# A nanobody against an Aspergillus PRELI/MSF1 domain-containing protein

The target, a PRELI/MSF1 domain-containing protein from Aspergillus: MKVFSSSCTFDYSWEEVSTANWRKYCPWNDKSTHVVAVDTLSRSVDMQTGILRTERLITCNQSVPQWVLSLFGGSATSYVYEVSYVDPISKMVTMCSTNLTWSNVLSVRETVVYQPSLLDPSSSTQFSQEAKITALCGGWQKIKNKVEEASVERFSQNAKRGREGFEAVLEMSRRVFSEQREHDKNQL

The starting nanobody, numbered sequentially rather than by an antibody scheme: QVQLQESGGGLVQAGGSLRLSCAASGSGFRTNEMGWYRQAPGKEREFVAGIDGDGRTKYADSVKGRFTISRDNDTVYLQMNSLKPEDTAVYYCAASVYEKGGEIPFGTYWGQGTQVTVSS

Predicted structure:
Amino acid sequence: MKVFSSSCTFDYSWEEVSTANWRKYCPWNDKSTHVVAVDTLSRSVDMQTGILRTERLITCNQSVPQWVLSLFGGSATSYVYEVSYVDPISKMVTMCSTNLTWSNVLSVRETVVYQPSLLDPSSSTQFSQEAKITALCGGWQKIKNKVEEASVERFSQNAKRGREGFEAVLEMSRRVFSEQREHDKNQL
Amino acid sequence: QVQLQESGGGLVQAGGSLRLSCAASGSGFRTNEMGWYRQAPGKEREFVAGIDGDGRTKYADSVKGRFTISRDNDTVYLQMNSLKPEDTAVYYCAASVYEKGGEIPFGTYWGQGTQVTVSS
Repeated sequence: MKVFSSSCTFDYSWEEVSTANWRKYCPWNDKSTHVVAVDTLSRSVDMQTGILRTERLITCNQSVPQWVLSLFGGSATSYVYEVSYVDPISKMVTMCSTNLTWSNVLSVRETVVYQPSLLDPSSSTQFSQEAKITALCGGWQKIKNKVEEASVERFSQNAKRGREGFEAVLEMSRRVFSEQREHDKNQL
Repeated sequence: QVQLQESGGGLVQAGGSLRLSCAASGSGFRTNEMGWYRQAPGKEREFVAGIDGDGRTKYADSVKGRFTISRDNDTVYLQMNSLKPEDTAVYYCAASVYEKGGEIPFGTYWGQGTQVTVSS
């Protein structure tokens, strides 16, 4: 098992980030064009805590290396299962995802957390990300380690692109809300 | 388990200096942001200074130019100069952590607090 970890701070409020999280797969995000479909499987609110739980199925078309298809078979279409929790009291968004495709060969489990920044809790949001990557294919431990290392590197590159795309969604969302506020003032 | 321990508080005359430190202890974690909050009696806890993993700093307006935050890995320091009676409070260290290896929850951890008293 190899672990990828990453963190950064977005100069956007938790309210902005939590709202934009629902839009991260929208057409505005040119860094998520590999995402073909997002299906909400369930959504519920815990009546005691107010925590919103959402299950989603994410369908992706990704370029799969030819050697992977030749060795293991399968399809360029992949499926990711995501569970998210929005806790309005603690101001936390937690997202847990796992690969459904290729799960007999490779396990990828990701946790992403958004919470208010310690530096500026009203205006900035911390992003924390961890992925646990385990090769499940048979063979020598050195081969498993190389598969895990290669998968961590690929995950790291995709995570960087994902953060850039989310920043673009945040920027667009802020601009749209600013334009709507000016429109509303002019209409009054 | 992540534990934060503050030190360096105490009694000082107005115009004096103190240096606070806070060490995050435990295993299997990394710190992202670290910072200092303070709470005077009868008031809400307020932000004092913070530093992110890249070394970017932020300060409350009331302490700019007098306080300096710095860090060395999982230890954060607050150099407090030109102290005023208004700076009298319990100072809390805060750190956001993320787990390496699965057992420590993501989140913000707080220290027990250290008293700073500035006499006029």

Every structure here is computed, and every verdict on binding comes from a predicted interface, not a measurement.

## The target's loop around L118 and L119

G to R at position 50 probably makes a much worse binder than the starting design, our first incumbent. G50, in the binder's CDR2, only grazes target L119, and with arginine there the complex cannot be modelled with confidence. Glycine has no side chain, so my reading is that it leaves room the leucine needs.

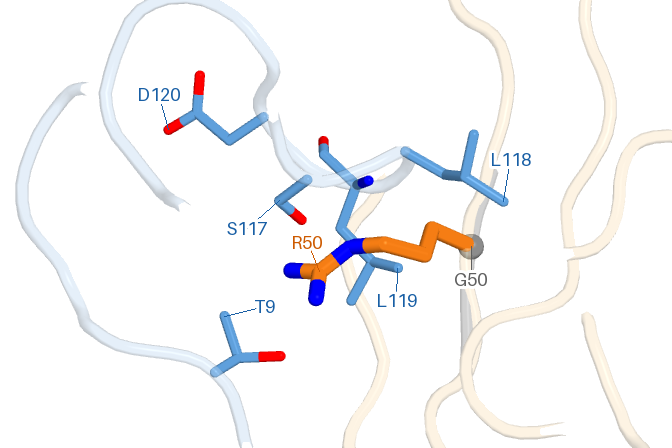
G to R at position 50, laid onto the incumbent's pose near target L118, L119 and D120, with the old side chain gray, the new one orange and target residues blue. These views use one predicted model apiece and draw its polar contacts as dashes; only those that persist from model to model count as bonds in the text.

With R to H at position 56, A to W at position 94 and G to N at position 101 in place, the binder is predicted to fall far below the incumbent. No reliable pose emerges. In the incumbent, binder R56 forms a salt bridge with target D11, A94 brushes target L118, and G101 skims target E130 and K132. Tryptophan could well crowd L118, but the three effects cannot be separated.

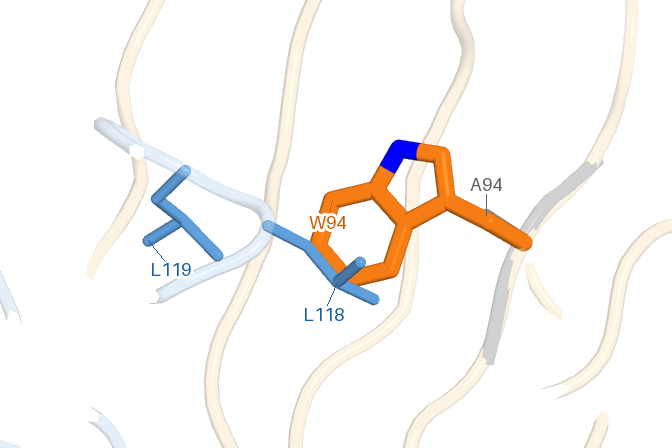
A to W at position 94, laid onto the incumbent's pose beside target L118 and L119.

Against the incumbent, the mutant with N to D at position 32, E to M at position 33 and F to Y at position 106 loses heavily on predicted affinity. Its placement is uncertain. Binder N32 had rested on target S7, and F106 on target T111, V113 and S128. Binder E33 did more, hydrogen bonding to target T9, S117 and the L118 backbone while packing against the loop. Methionine cannot reproduce those bonds, which makes it my suspect, though it is not isolated.

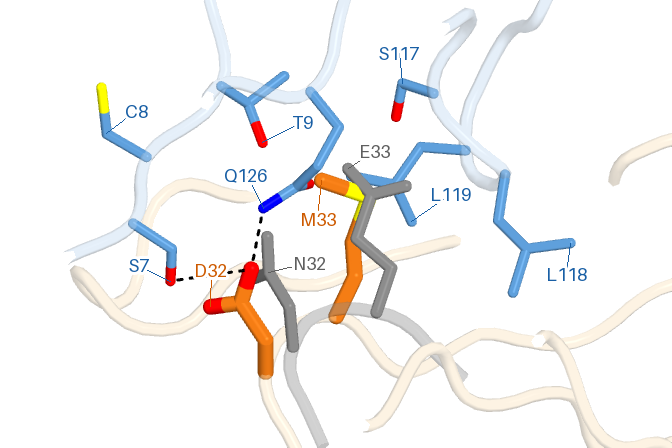
E to M at position 33 and N to D at position 32, with target S7, T9, S117, L118 and L119.

## CDR3 and the target's strands

In the mutant with T to V at position 108, the binder's modelled hold on the target is weaker. Binder T108 hydrogen bonds to target Q115 and lies against L118, whereas the valine mutant has no dependable pose. Valine keeps threonine's shape but trades its hydroxyl for a methyl, so the hydrogen bond is probably what is missed.

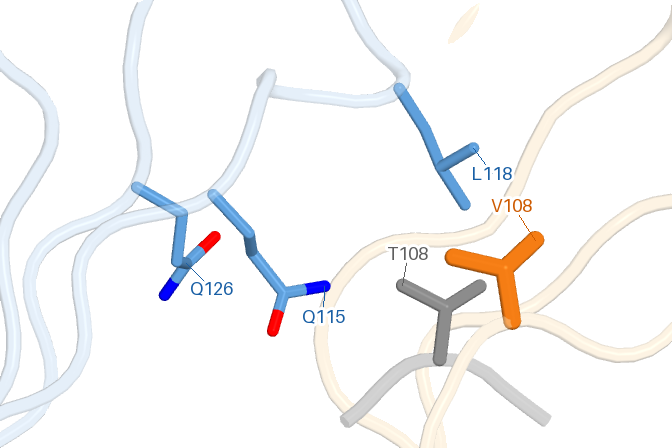
T to V at position 108, with target Q115, L118 and Q126.

The predicted affinity conferred by Y to F at position 98, F to Y at position 106 and T to I at position 108 trails that of the incumbent. Binder F98 keeps target S128 but gives up S5, and Y106 exchanges S128 for M92. Binder I108 still packs against target L118 but lacks the bond to Q115, and N32 leaves target S7. The result fits a need for the hydroxyl at 108 without proving it.

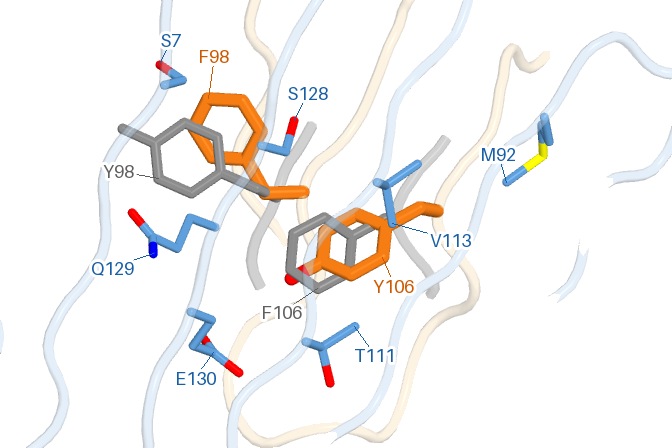
F to Y at position 106 and Y to F at position 98, with target M92, T111, V113 and S128.

Next come D to N at position 52, T to A at position 57 and Y to F at position 98, and the resulting binder is predicted to be tighter than the incumbent. Binder D52 had only grazed target L119, while N52 hydrogen bonds to target T9. Removing a negative charge may also suit a region carrying target D11 and D120. Position 57 makes no lasting contact either way, and F98 again keeps target S128 without S5. All three mutations carry forward, with the credit undivided.

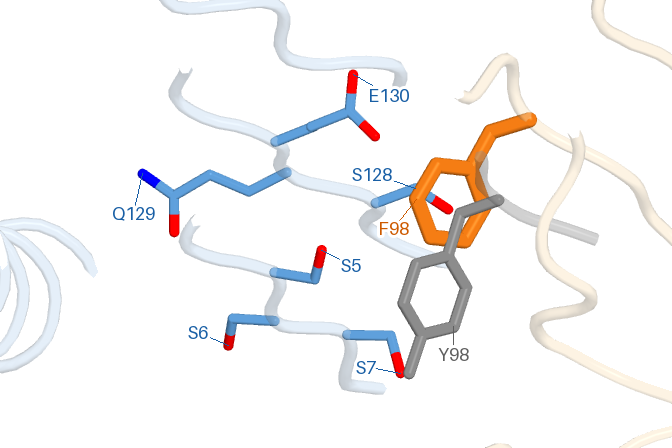
Y to F at position 98, with target S5, S7 and S128.

F to Y at position 106, on its own, is probably a neutral change. Binder F106 now lies on target M92, T111 and V113, and tyrosine keeps the latter two. The ring seems to do the work, with the hydroxyl adding nothing, which suggests this mutation was not the main problem in its earlier combinations. The incumbent keeps phenylalanine.

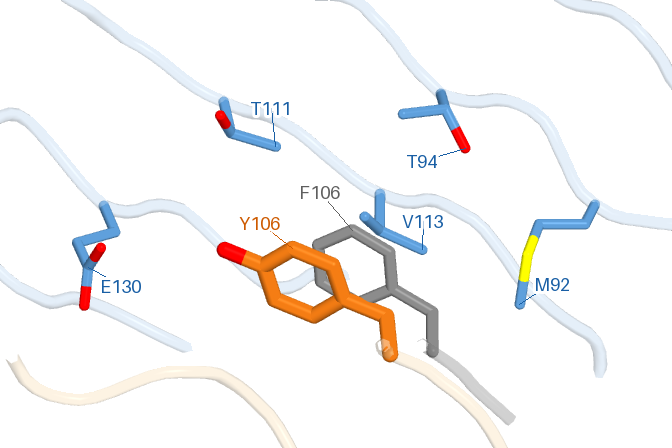
F to Y at position 106, with target M92, T111 and V113.

## Between the leucine loop and the sheet

With G to K at position 50 in place, the binder is expected to underperform the incumbent badly. The glycine's light touch on target L119 gives way to a complex that cannot be placed reliably. Lysine is slimmer than arginine, and target D120 is nearby to attract it, but apparently neither makes up for a lack of room.

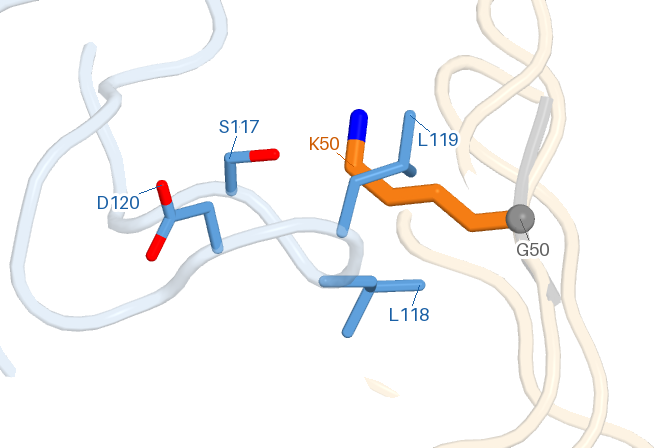
G to K at position 50, laid onto the incumbent's pose near target L118, L119 and D120.

Against the incumbent, the mutant with G to T at position 107 wins on computed affinity and takes its place. Binder G107 had brushed target M92 and Q115, and T107 makes no persistent contact at all. Instead the pose shifts: binder A94 settles on target L118 and I104 on target T111 and S128, while N32 loses its contacts with target S7, F127 and S128. I infer an indirect effect, with a branched residue restricting a CDR3 backbone that glycine had left flexible.

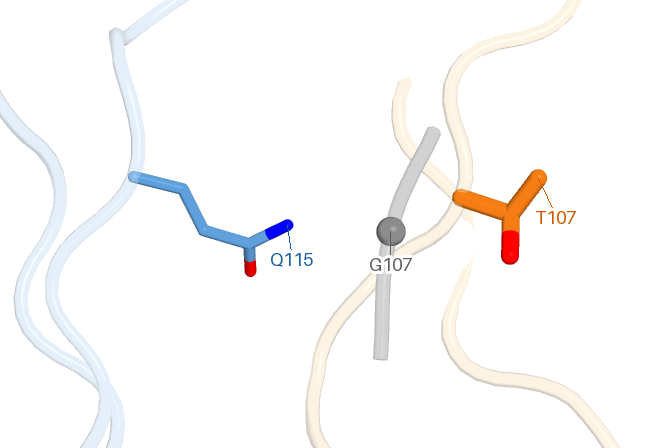
G to T at position 107, with target Q115.

In the mutant with I to T at position 104, the binder's predicted grip is weaker. Binder I104 spans target T111, V113, S128, Q129 and E130, but threonine reaches only S128 and Q129. The smaller, more polar side chain leaves the patch around target V113 uncovered, which plausibly explains the loss.

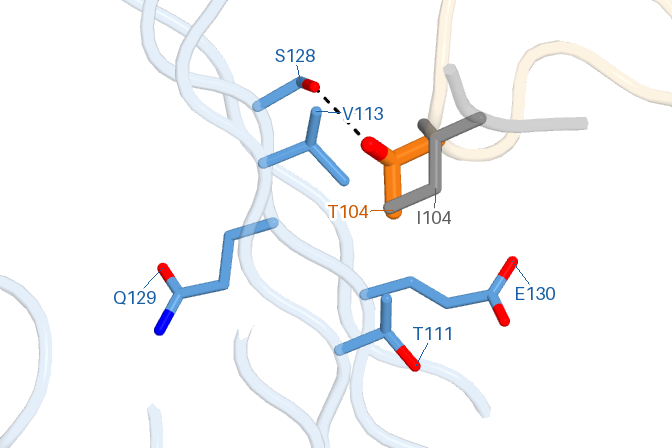
I to T at position 104, with target T111, V113, S128, Q129 and E130.

The affinity computed for E to V at position 33 falls far short of the incumbent's. In the current pose, binder E33 hydrogen bonds to target S117 and the L118 backbone, and packs along S117, L118 and L119. With valine, no convincing pose remains. A hydrophobic residue might seem a natural partner for two leucines, but this loop appears to need a hydrogen bond acceptor.

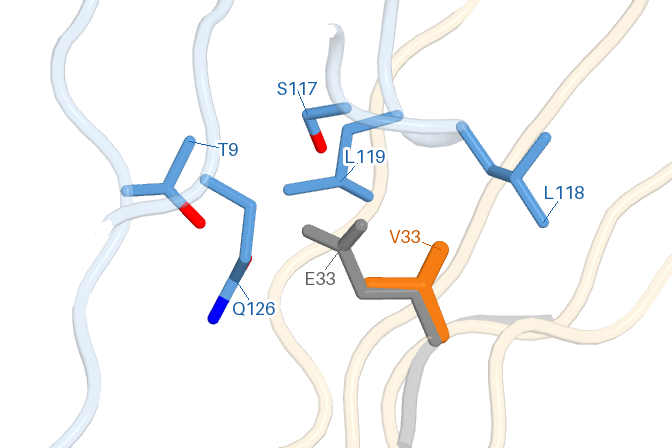
E to V at position 33, with target S117, L118 and L119.

Here the mutations are G to I at position 50, I to L at position 104 and F to D at position 106, and the binder is predicted to be far looser than the incumbent. Its pose is unresolved. Isoleucine adds bulk beside target L119, and leucine reshapes the residue covering target V113. Aspartate replaces binder F106, which now packs on target Q115 and Q126 and bonds to Q115 through its backbone. Crowding at 50 would fit the earlier mutants, but losing the ring could matter too.

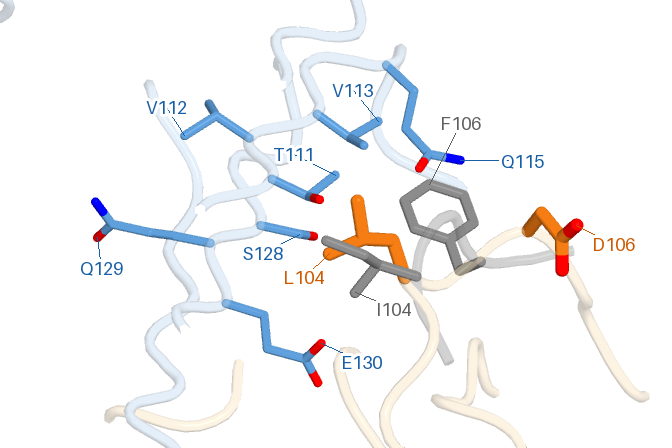
I to L at position 104 and F to D at position 106, with target T111, V113, Q115 and S128.

K to T at position 58, S to R at position 96 and I to P at position 104 together probably make a worse binder. Binder K58 had formed salt bridges with target D11 and D120 and a hydrogen bond with S124, whereas threonine just rests on L119. Binder R96 is far busier than the serine, packing on target Q115, L118 and Q126 and bonding to Q126 and the P116 backbone. Meanwhile the pose shifts, binder P104 only skims target M92, and F106 loses its bond to target Q115. The arginine's new contacts do not rescue the combination.

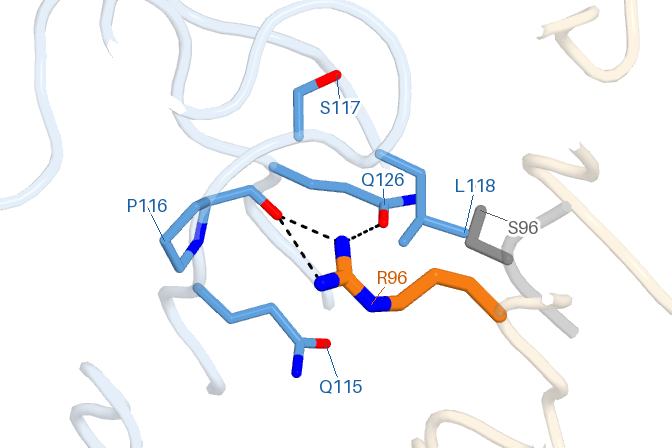
S to R at position 96, with target Q115, P116, L118 and Q126.

With E to S at position 33 in place, the binder is predicted to lag far behind the incumbent, and it has no trustworthy pose. Serine can hydrogen bond, but it is uncharged and probably too short to reach target S117 and the L118 backbone as glutamate does. Polarity alone does not seem to be enough.

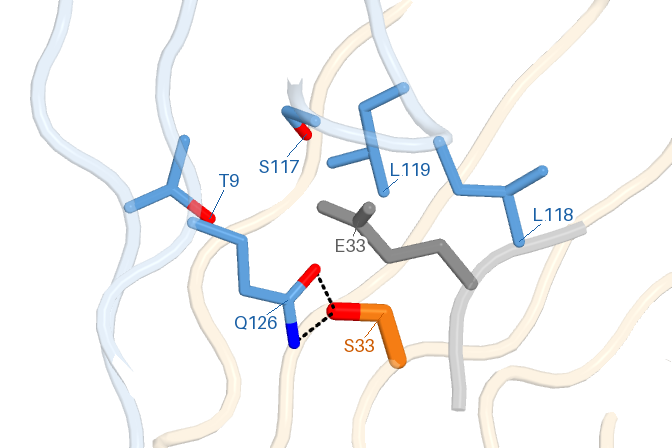
E to S at position 33, with target S117, L118 and L119.

## The CDR loops around the edge of the site

Against the incumbent, the mutant with I to R at position 51, R to N at position 56 and I to P at position 104 comes out ahead on predicted affinity, and all three mutations are kept. Binder R51 only grazes target L119, as isoleucine did, and N56 gives up the salt bridge with target D11. Binder P104 touches fewer residues than isoleucine but still covers target V113 and E130. Binder F98 gains packing on target S128 and E103 on target E130, despite their matching charges in the latter pair.

Proline may help by stiffening CDR3, but it also appeared in a losing combination, so it cannot take the credit alone. The R56 salt bridge is evidently dispensable here, where K58 still pairs with target D11.

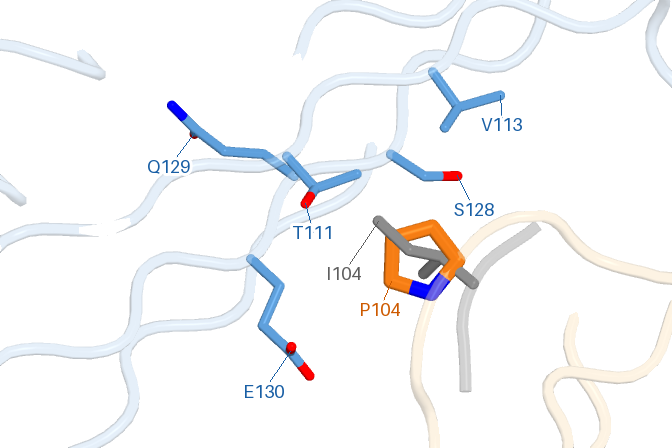
I to P at position 104, with target V113, S128 and E130.

In the mutant with N to Y at position 32, the binder's modelled hold is much weaker. Binder N32 only brushes target S7 and Q126, while tyrosine packs properly on S7. But the pose shifts, and despite some new contacts, including a bond from binder R30 to target S5, others go: binder E33 leaves target L119, S96 leaves L118 and F98 leaves S128. The ring seems to gain its contact by unseating the rest of the interface.

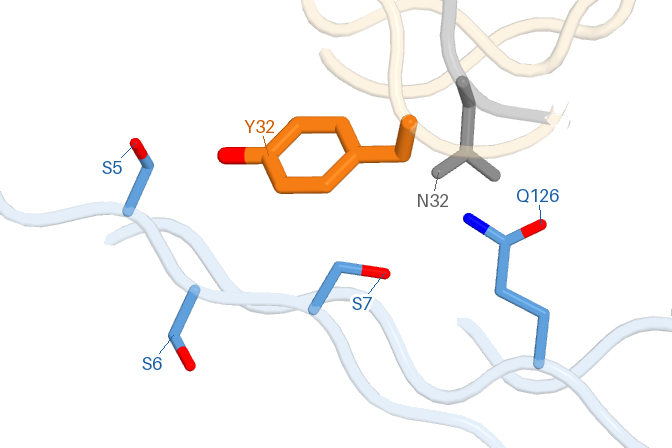
N to Y at position 32, with target S5, S7 and Q126.

The predicted affinity conferred by N to Q at position 52, F to N at position 98 and E to N at position 103 roughly equals the incumbent's, so the incumbent stays. Binder Q52 packs on target T9, which N52 now only grazes, while N98 loses the ring's packing on target S128. Binder N103 sheds both the repulsion from target E130 and the salt bridge with K132. Binder N32 and E33 gain bonds to target T9, and E33 trades packing on L118 for a bond to the L119 backbone. Gains and losses may simply cancel.

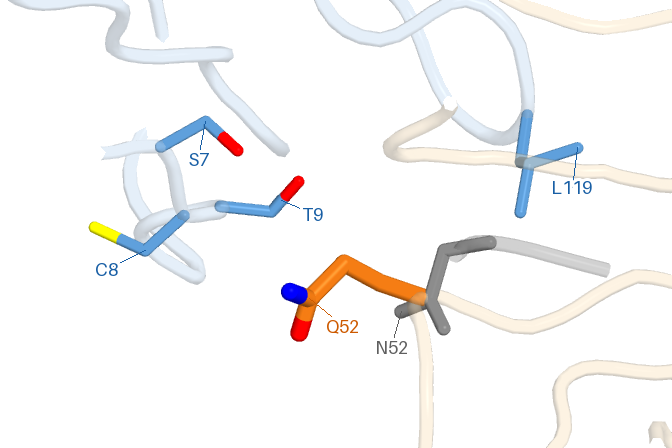
N to Q at position 52, with target S7, T9 and L119.

With E to Y at position 33, A to P at position 94 and A to S at position 95, we have a binder predicted to be far looser than the incumbent. No credible pose is found. Tyrosine replaces the carboxylate that bonds to the target's loop, and proline may distort the binder's backbone where A94 packs on target L118. Binder A95 had only brushed that leucine. Losing E33 could suffice, given the single mutants, but the other mutations may contribute.

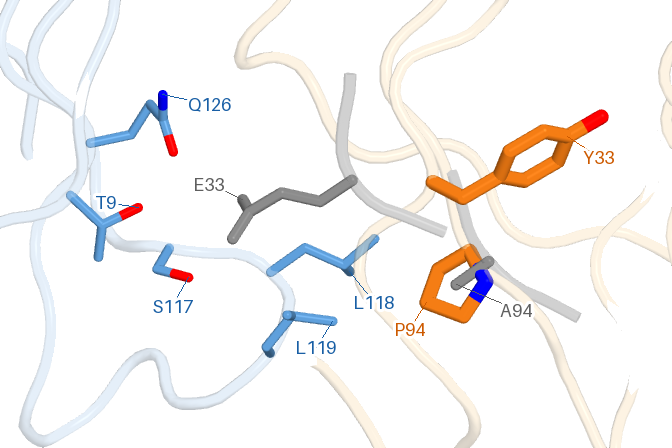
E to Y at position 33 and A to P at position 94, laid onto the incumbent's pose beside target S117, L118 and L119.

## The whole interface

The best design carries I to R at position 51, D to N at 52, R to N at 56, T to A at 57, Y to F at 98, I to P at 104 and G to T at 107. It is predicted to bind far better than the start, though its modelled interface is only moderately confident.

Its sequence: QVQLQESGGGLVQAGGSLRLSCAASGSGFRTNEMGWYRQAPGKEREFVAGRNGDGNAKYADSVKGRFTISRDNDTVYLQMNSLKPEDTAVYYCAASVFEKGGEPPFTTYWGQGTQVTVSS

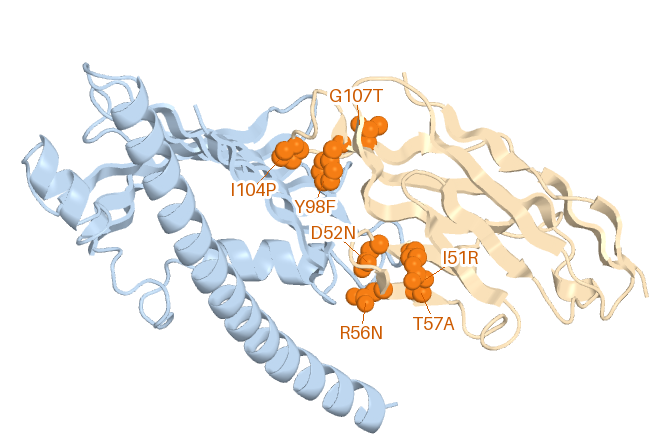
The final complex, with the target pale blue, the binder pale orange and side chains that differ from the start as orange spheres.

Above all, the predictions favor a close fit around target S117, L118 and L119. That means glutamate at binder position 33 for its hydrogen bonds, and glycine at 50, apparently for space. Framework Y37 bonds to the L118 backbone and F47 packs on L119, though neither was varied. The small binder residues A94 and S96 lie against L118, and K58 supplies a positive charge for target D11 and D120.

On the target's strands, the predictions favor nonpolar cover for M92 and V113, here from binder P104 and P105, and an aromatic ring at 106 beside target Q115 and Q126. They also prefer threonine to glycine at 107, and favored threonine at 108 in the starting pose. Binder positions 52, 56, 98 and 103 look more forgiving, though they were changed only in combinations.

The changes they disfavor are bulk at binder position 50, replacing E33, tyrosine at 32 and threonine at 104. A new contact is worth little in these models if the binder has to give up its seat on the loop and strands to make it.